The surface this nanobody covers is a stretch of loop and the strand beside it, with charged side chains next to a small hydrophobic patch. It belongs to the bifunctional protein GlmU from Paenibacillus, whose sequence here may represent just one domain.

Target: MKKLQFEHYLNIEHTQAKHLFNTAYPWVVIRDLKNRFHEVVQSLGTEYNEMEKGIWVHSTAKIDKTVNIVGPCIVGANAHLRHCAYIRENVIIGSDAVVGNSTELKNAILFDKVQAPHFNYVGDSIMGYKSHMGAGAILSNMKSNKTEVSIKLSPEETIATGLMKFGAIVGDEVEIGCNAVVNPGTIIGRGSMIYPLSNPRGVIPEGVIYKQDGTKVPIRKED

Starting nanobody: QVQLQESGGGLVQAGGSLRLSCTASGRTSSIASVGWFRQAPGKDREFVAAILWDYDVSDNAGSVKGRFTISRDNAKNTVYLQMNSLKPEDTAVYYCAADEYYTLDPNFEYDYWGQGTQVTVSS

Here is the predicted structure of the unmutated complex.
């Protein structure tokens, strides 16, 4: 449990939502995001404009005219929302983030410099600083059997989230390969790489390559 | 594909007013933002103001705040720059620019540009 505290995964200096992290476990931040969204809005500086009711956009953001934003939503400085992105409720997009062609976001916190650039889905999730999703990668947020999402620590140990929908906690600087499908309740350690077409689940250590067969190997440090 | 034409420039005494117009034609349904820029002889082009085409959100450069007002009339495909309390240092060629992105960023590189209209403010 202690190893799942947000400090092990996320540098909160790189999000407008820093003050929501007054609780130890990052999936609690997602659980409470709808009810606490207004706290983040109250902390925004004068460079943010309310483009439409509930939709706050930094003056330097770039939003393609084809983007559909339902809101509530916060779009950070220099963020780039591209053709046909679909932004649903309770979304916080960090500074310098890219939300690209046909990407859908819902109930999610994207830290600064996050990239979800091509036909991604990010629901009920946190993406840490500088994390990246390859084209077509998906953070799945609902189990096929329609039961509550749990976090699988080991074959014998799970943590109940109490949530019917919960996607992933993607640590800082994680790379998710193209067309990977991240299972509900997955937590990915800092700097890890998820191979294309893989389906990770459970808690993935920091600094590893997660292969399609589920094998985890340390990333070669260079140096 | 989008053409922009500025009008309303001219010679004016310091303290006076002018209203510039920027009329868009062509594929105007794609326009998301319009900016005004100006360039004095021997100087770099500088941001003046920007407005979002579909929303009542705008911003002005600090040097013109309180004196210039940007506005829009989408029925006429036109954006206006109302310039009051003009000073000799406002003398420049004023350019209208448009883009398919919603942005108020003074450093944004717009895709479509007008030919410019001269504004001269005499002392």
């Amino acid at each position: 449990m202690k190893k799942l505290q947000f400090e092990h995964y996320l540098n909160i200096e790189h999000t407008q939502a820093k003050h929501l992290f007054n609780t130890a476990y990052p999936w609690v931040v997602i659980r409470d995001l709808k009810n606490r969204f207004h706290e983040v809005v109250q902390s925004l500086g004068t460079e943010y404009n309310e483009m439409e009711k509930g939709i706050w956009v930094h003056s330097t953001a770039k939003i393609d005219k084809t983007v559909n934003i339902v809101g509530p939503c916060i779009v950070g400085a220099n963020a780039h929302l591209r053709h046909c992105a679909y932004i649903r409720e309770n979304v916080i997009i960090g500074s310098d983030a890219v939300v690209g062609n046909s990407t859908e976001l819902k109930n999610a916190i994207l830290f600064d410099k996050v990239q979800a650039p091509h036909f991604n889905y990010v629901g009920d999730s946190i993406m840490g600083y500088k994390s990246h999703m390859g084209a077509g990668a998906i953070l799945s947020n609902m189990k096929s059997n329609k039961t509550e999402v749990s976090i699988k620590l080991s074959p014998e140990e799970t943590i109940a989230t109490g949530l019917m929908k919960f996607g992933a906690i993607v640590g800082d600087e994680v790379e998710i390969g193209c067309n990977a499908v991240v299972n509900p309740g997955t937590i990915i350690g800092r700097g890890s790489m998820i191979y294309p077409l893989s389906n990770p689940r459970g808690v993935i250590p920091e600094g590893v390559i997660y292969k399609q067969d589920g094998t985890k190997v340390p990333i070669r440090k260079e140096d | 594909q989008v053409q922009l034409q500025e009008s309303g420039g001219g010679l004016v005494q310091a303290g006076g007013s002018l209203r510039l117009s920027c009329t868009a034609s062509g594929r105007t349904s794609s326009i998301a933002s319009v900016g005004w820029f100006r360039q004095a002889p021997g100087k770099d082009r500088e941001f003046v103001a920007a407005i979002l085409w579909d929303y009542d959100v705008s911003d002005n450069a600090g040097s013109v705040k309180g004196r210039f007002t940007i506005s829009r009339d989408n029925a006429k495909n036109t954006v206006y720059l109302q310039m009051n309390s003009l000073k000799p240092e406002d003398t420049a060629v004023y350019y209208c620019a448009a883009d398919e992105y919603y942005t108020l960023d003074p450093n944004f590189e717009y895709d479509y540009w007008g030919q410019g209209t001269q504004v001269t403010v005499s002392s």

All structures and binding outcomes here come from computation, not measurement. Numbering runs sequentially along each chain rather than following an antibody scheme. Mutations are always in the binder, and each candidate is built on and compared with the incumbent, the best design so far.

What does D54→K + Y102→V + T103→A do?

Prediction: Computed binding drops sharply. Binder D54 loses the charge that pairs with target K65, while in CDR3, Y102 and T103 shed side-chain atoms that lie along target K62, I63 and K65. No reliable pose emerges, and any of the mutations could be responsible.

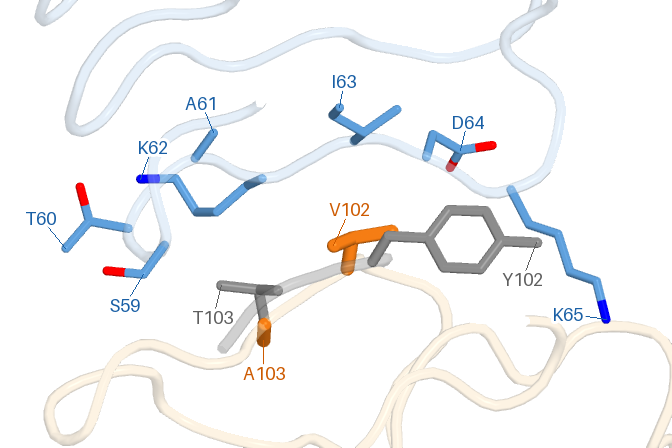
Y102→V + T103→A overlaid on the incumbent's pose beside target S59 to K65, with old side chains gray, new ones orange and target residues blue. In every panel, a dashed line is a polar contact in that particular model; a bond that most other predictions lack is treated as absent in the text.

How does I31→V + Y101→D + T103→E fare?

Prediction: It underperforms badly in silico, with no dependable pose. Binder Y101 normally rests against target K62, I63, D64 and H80, hydrogen-bonding to the histidine. Removing that ring and adding acids near target D64 may matter more than trimming I31 in CDR1.

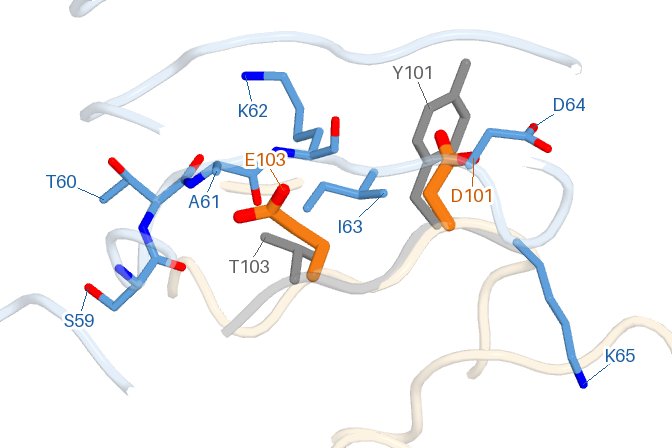
Y101→D + T103→E overlaid on the incumbent's pose along target S59 to K65.

What about I31→T + Y102→R + F108→Y?

Prediction: Predicted affinity is much lower, and the binder's placement becomes uncertain. Binder Y102 and F108 had packed against target I63, K65 and K62. Making both more polar might weaken that packing, though their effects cannot be separated here.

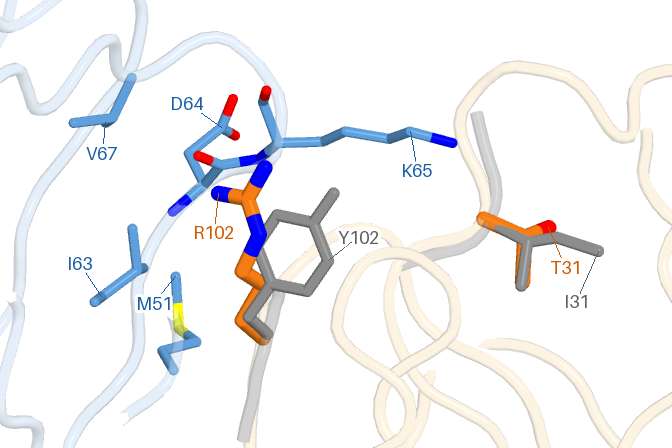
Y102→R + I31→T overlaid on the incumbent's pose near target I63, D64 and K65.

Does I31→T + Y55→F + V57→I make a difference?

Prediction: Computed binding holds about steady, so the incumbent stays. Binder T31 keeps the backbone hydrogen bond to target K65, and F55 covers target M51 and E52 without a hydroxyl. Binder I57 touches target M51 as well as N49, while Y102 replaces binder L52 against that methionine.

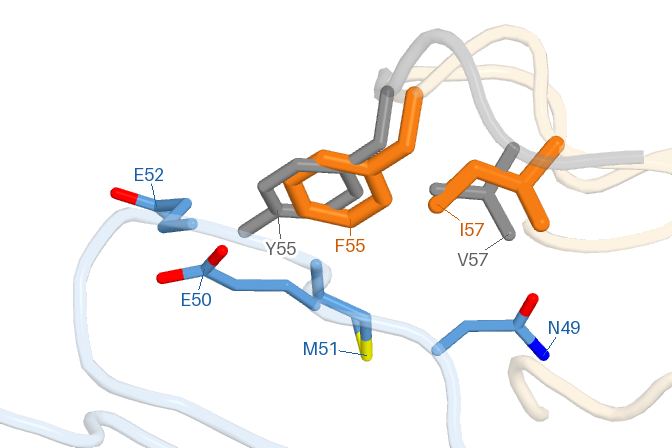
V57→I + Y55→F beside target N49 to E52.

Where does S30→V + Y55→F + L104→F land?

Prediction: It is expected to hurt. Binder position 30 only grazes target K65 either way, and F55 keeps its contacts. In CDR3, F104 retains the backbone bond to target S59 and also reaches N49, so the contacts offer no clear explanation.

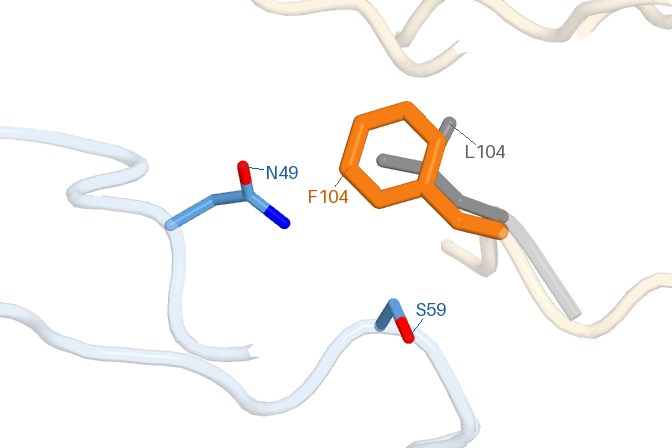
L104→F near target N49 and S59.

What happens with Y55→E alone?

Prediction: Predicted affinity decreases steeply, and no trustworthy pose remains. This CDR2 ring had covered target M51 and E52. Glutamate probably offers the methionine too little hydrophobic surface while repelling the target's own glutamate.

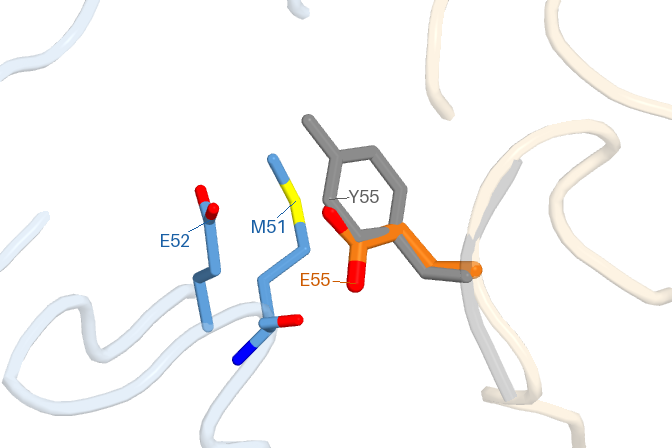
Y55→E overlaid on the incumbent's pose near target M51 and E52.

And I31→D + Y101→K + Y102→Q?

Prediction: Computed binding goes far down, without a settled pose. Both CDR3 tyrosines spanning target K62 to K65 give way to flexible polar chains, which probably pack less well. Binder I31, beside target K65, also acquires a charge, so blame cannot be assigned.

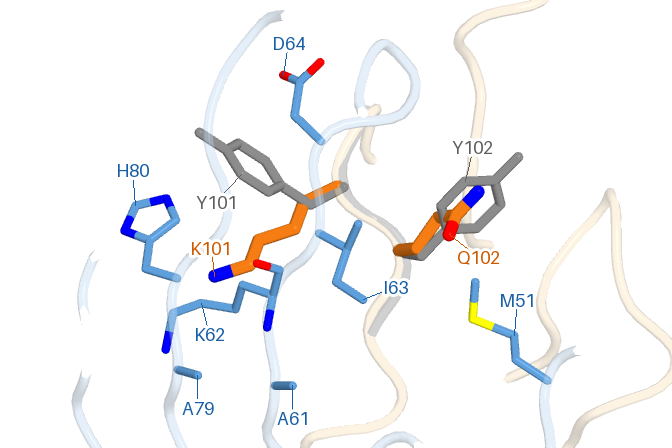
Y101→K + Y102→Q overlaid on the incumbent's pose near target K62, I63, D64 and H80.

How does Y55→R + L104→P + F108→Y compare?

Prediction: The candidate heavily underperforms in silico and cannot be placed reliably. Binder L104 had made a backbone hydrogen bond with target S59, which proline, lacking an amide hydrogen, could disrupt. Losing the binder's ring over target M51 is another suspect.

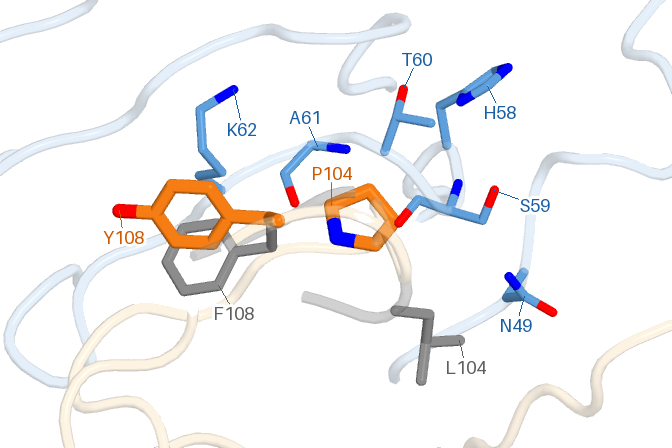
L104→P + F108→Y overlaid on the incumbent's pose near target S59 to K62.

What follows from S29→F + A32→G + F108→K?

Prediction: It is expected to hurt greatly, leaving the pose unresolved. Binder S29 and A32 had helped cradle target K65, and glycine removes packing there while possibly loosening CDR1. Binder K108 could also repel target K62, where phenylalanine had rested.

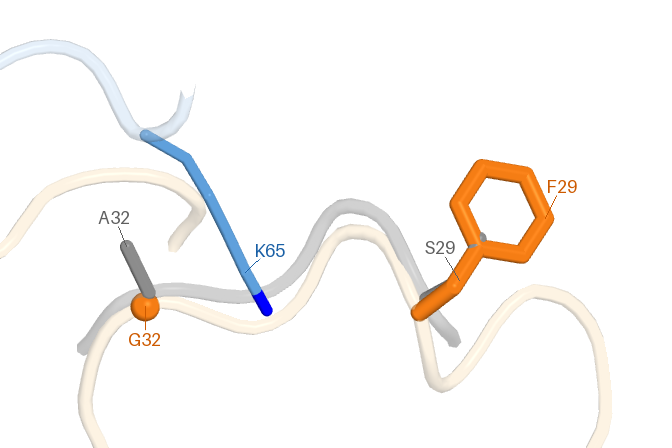
S29→F + A32→G near target K65.

What does S33→A + Y55→F + E100→R bring?

Prediction: Predicted affinity increases, making this the new incumbent. Binder R100 keeps the backbone bond with target K65 and adds a salt bridge to target D64, which glutamate could not form. That is a plausible cause, though not isolated: binder F55 packs as before, and position 33 has no lasting target contact with either residue.

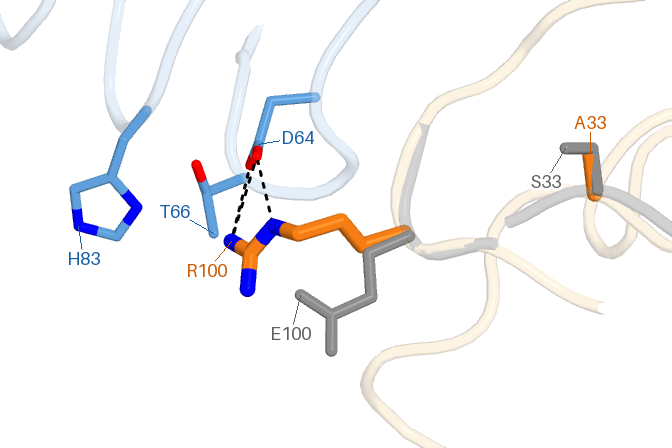
E100→R + S33→A with target D64, T66 and H83.

With those mutations carried forward, what does L52→T do?

Prediction: Computed binding goes down. Binder T52 still touches target M51, and binder V57 now joins it. The smaller, more polar threonine probably covers the methionine less effectively than leucine.

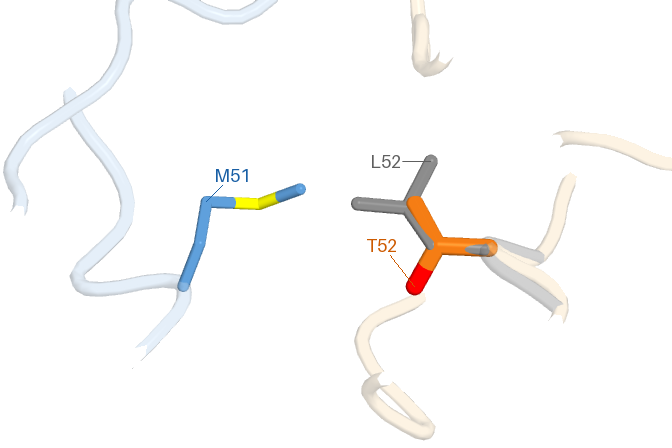
L52→T beside target M51.

How about S29→Q + L52→W + D105→G?

Prediction: Predicted affinity is lower. Binder W52 reaches target V57 as well as M51, and Q29 and G105 keep their backbone bonds, but position 105 leaves target T60. Elsewhere, binder R100 loses its salt bridge and F108 comes off target K62. New contacts, including a salt bridge from binder E109 to that lysine, apparently fail to compensate.

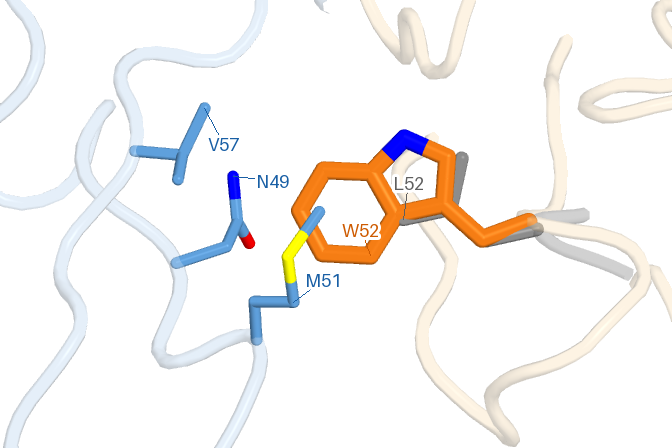
L52→W with target N49, M51 and V57.

Does I31→S matter?

Prediction: It underperforms in silico. Binder S31 preserves the backbone bond to target K65, and Y102 gains contact with target M51, so the contacts do not explain the decline. Perhaps a branched side chain, such as isoleucine or the earlier threonine, supports CDR1 better.

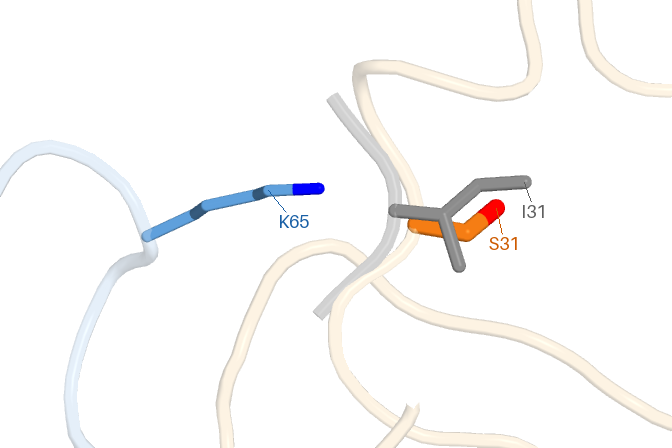
I31→S beside target K65.

What does Y102→R do by itself?

Prediction: Predicted affinity decreases sharply. Yet binder R102 keeps the tyrosine's contacts with target I63 and K65 and adds hydrogen bonds to the backbone of target K65 and V67. The contacts alone do not account for this; a flexible, charged chain may be a poor substitute for a ring beside the target's lysine.

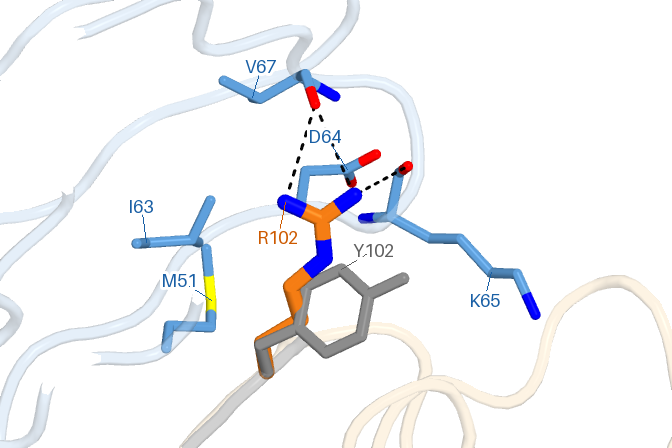
Y102→R near target I63, D64, K65 and V67.

What is the effect of L52→Y?

Prediction: It is expected to help, and becomes the incumbent. Binder Y52 stays against target M51, Y102 joins it, and D105 gains a salt bridge to target K62. Aromatic rings often pack well on methionine, which may explain the gain, although tryptophan here was part of a candidate predicted to be weaker. The Y102 contact also appeared in unsuccessful candidates, so it is not sufficient.

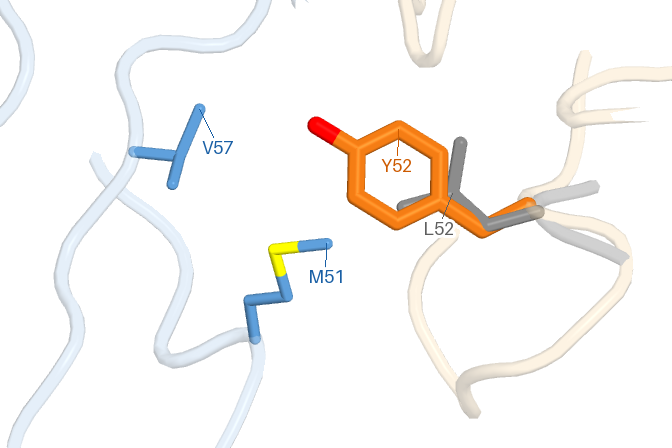
L52→Y with target M51 and V57.

Building on that, how does T103→F fare?

Prediction: Computed binding falls a long way, and no credible pose is found. Binder T103 had hydrogen-bonded to the backbone of target A61 while packing against K62. Phenylalanine has no hydroxyl for that bond and may be too bulky for the space.

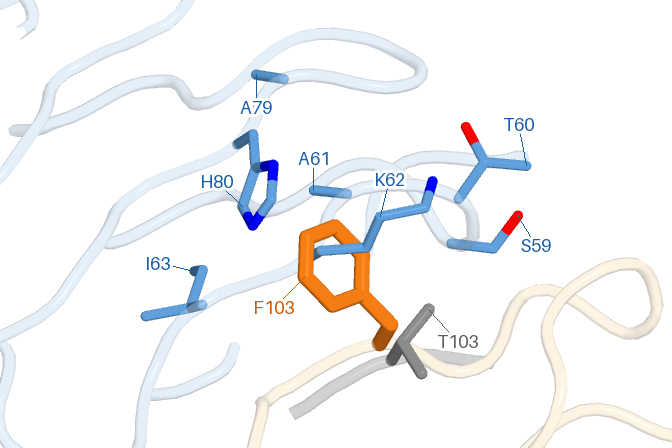
T103→F overlaid on the incumbent's pose near target A61, K62 and I63.

The best design overall carries S33→A + L52→Y + Y55→F + E100→R. Its predicted affinity is far higher than the starting nanobody's, and its interface is modelled with confidence.

Final nanobody: QVQLQESGGGLVQAGGSLRLSCTASGRTSSIAAVGWFRQAPGKDREFVAAIYWDFDVSDNAGSVKGRFTISRDNAKNTVYLQMNSLKPEDTAVYYCAADRYYTLDPNFEYDYWGQGTQVTVSS

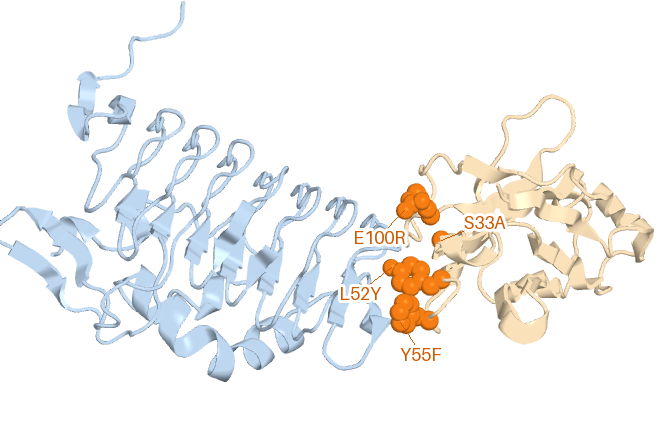
The whole final complex, with the target pale blue, the binder pale orange and side chains that differ from the start as orange spheres.

The predictions favor a CDR3 that follows the target loop from S59 to K65, with backbone hydrogen bonds from binder positions 100, 102, 104 and 105. Along it, they favor tyrosine at 102 and the small, hydroxyl-bearing threonine at 103. Binder Y101, L104 and F108 also look worth keeping, though they were only changed in combinations.

Around the target's charges, the preferred model places binder R100 against target D64, binder D54 against target K65 and binder D105 against target K62. CDR1 cradles target K65, with isoleucine favored over serine at binder position 31. Over target M51, the predictions favor rings: tyrosine at binder position 52, and phenylalanine or tyrosine at 55.

They argue against threonine at binder position 52, glutamate at 55, arginine at 102 and phenylalanine at 103, and against assuming that extra contacts mean tighter predicted binding.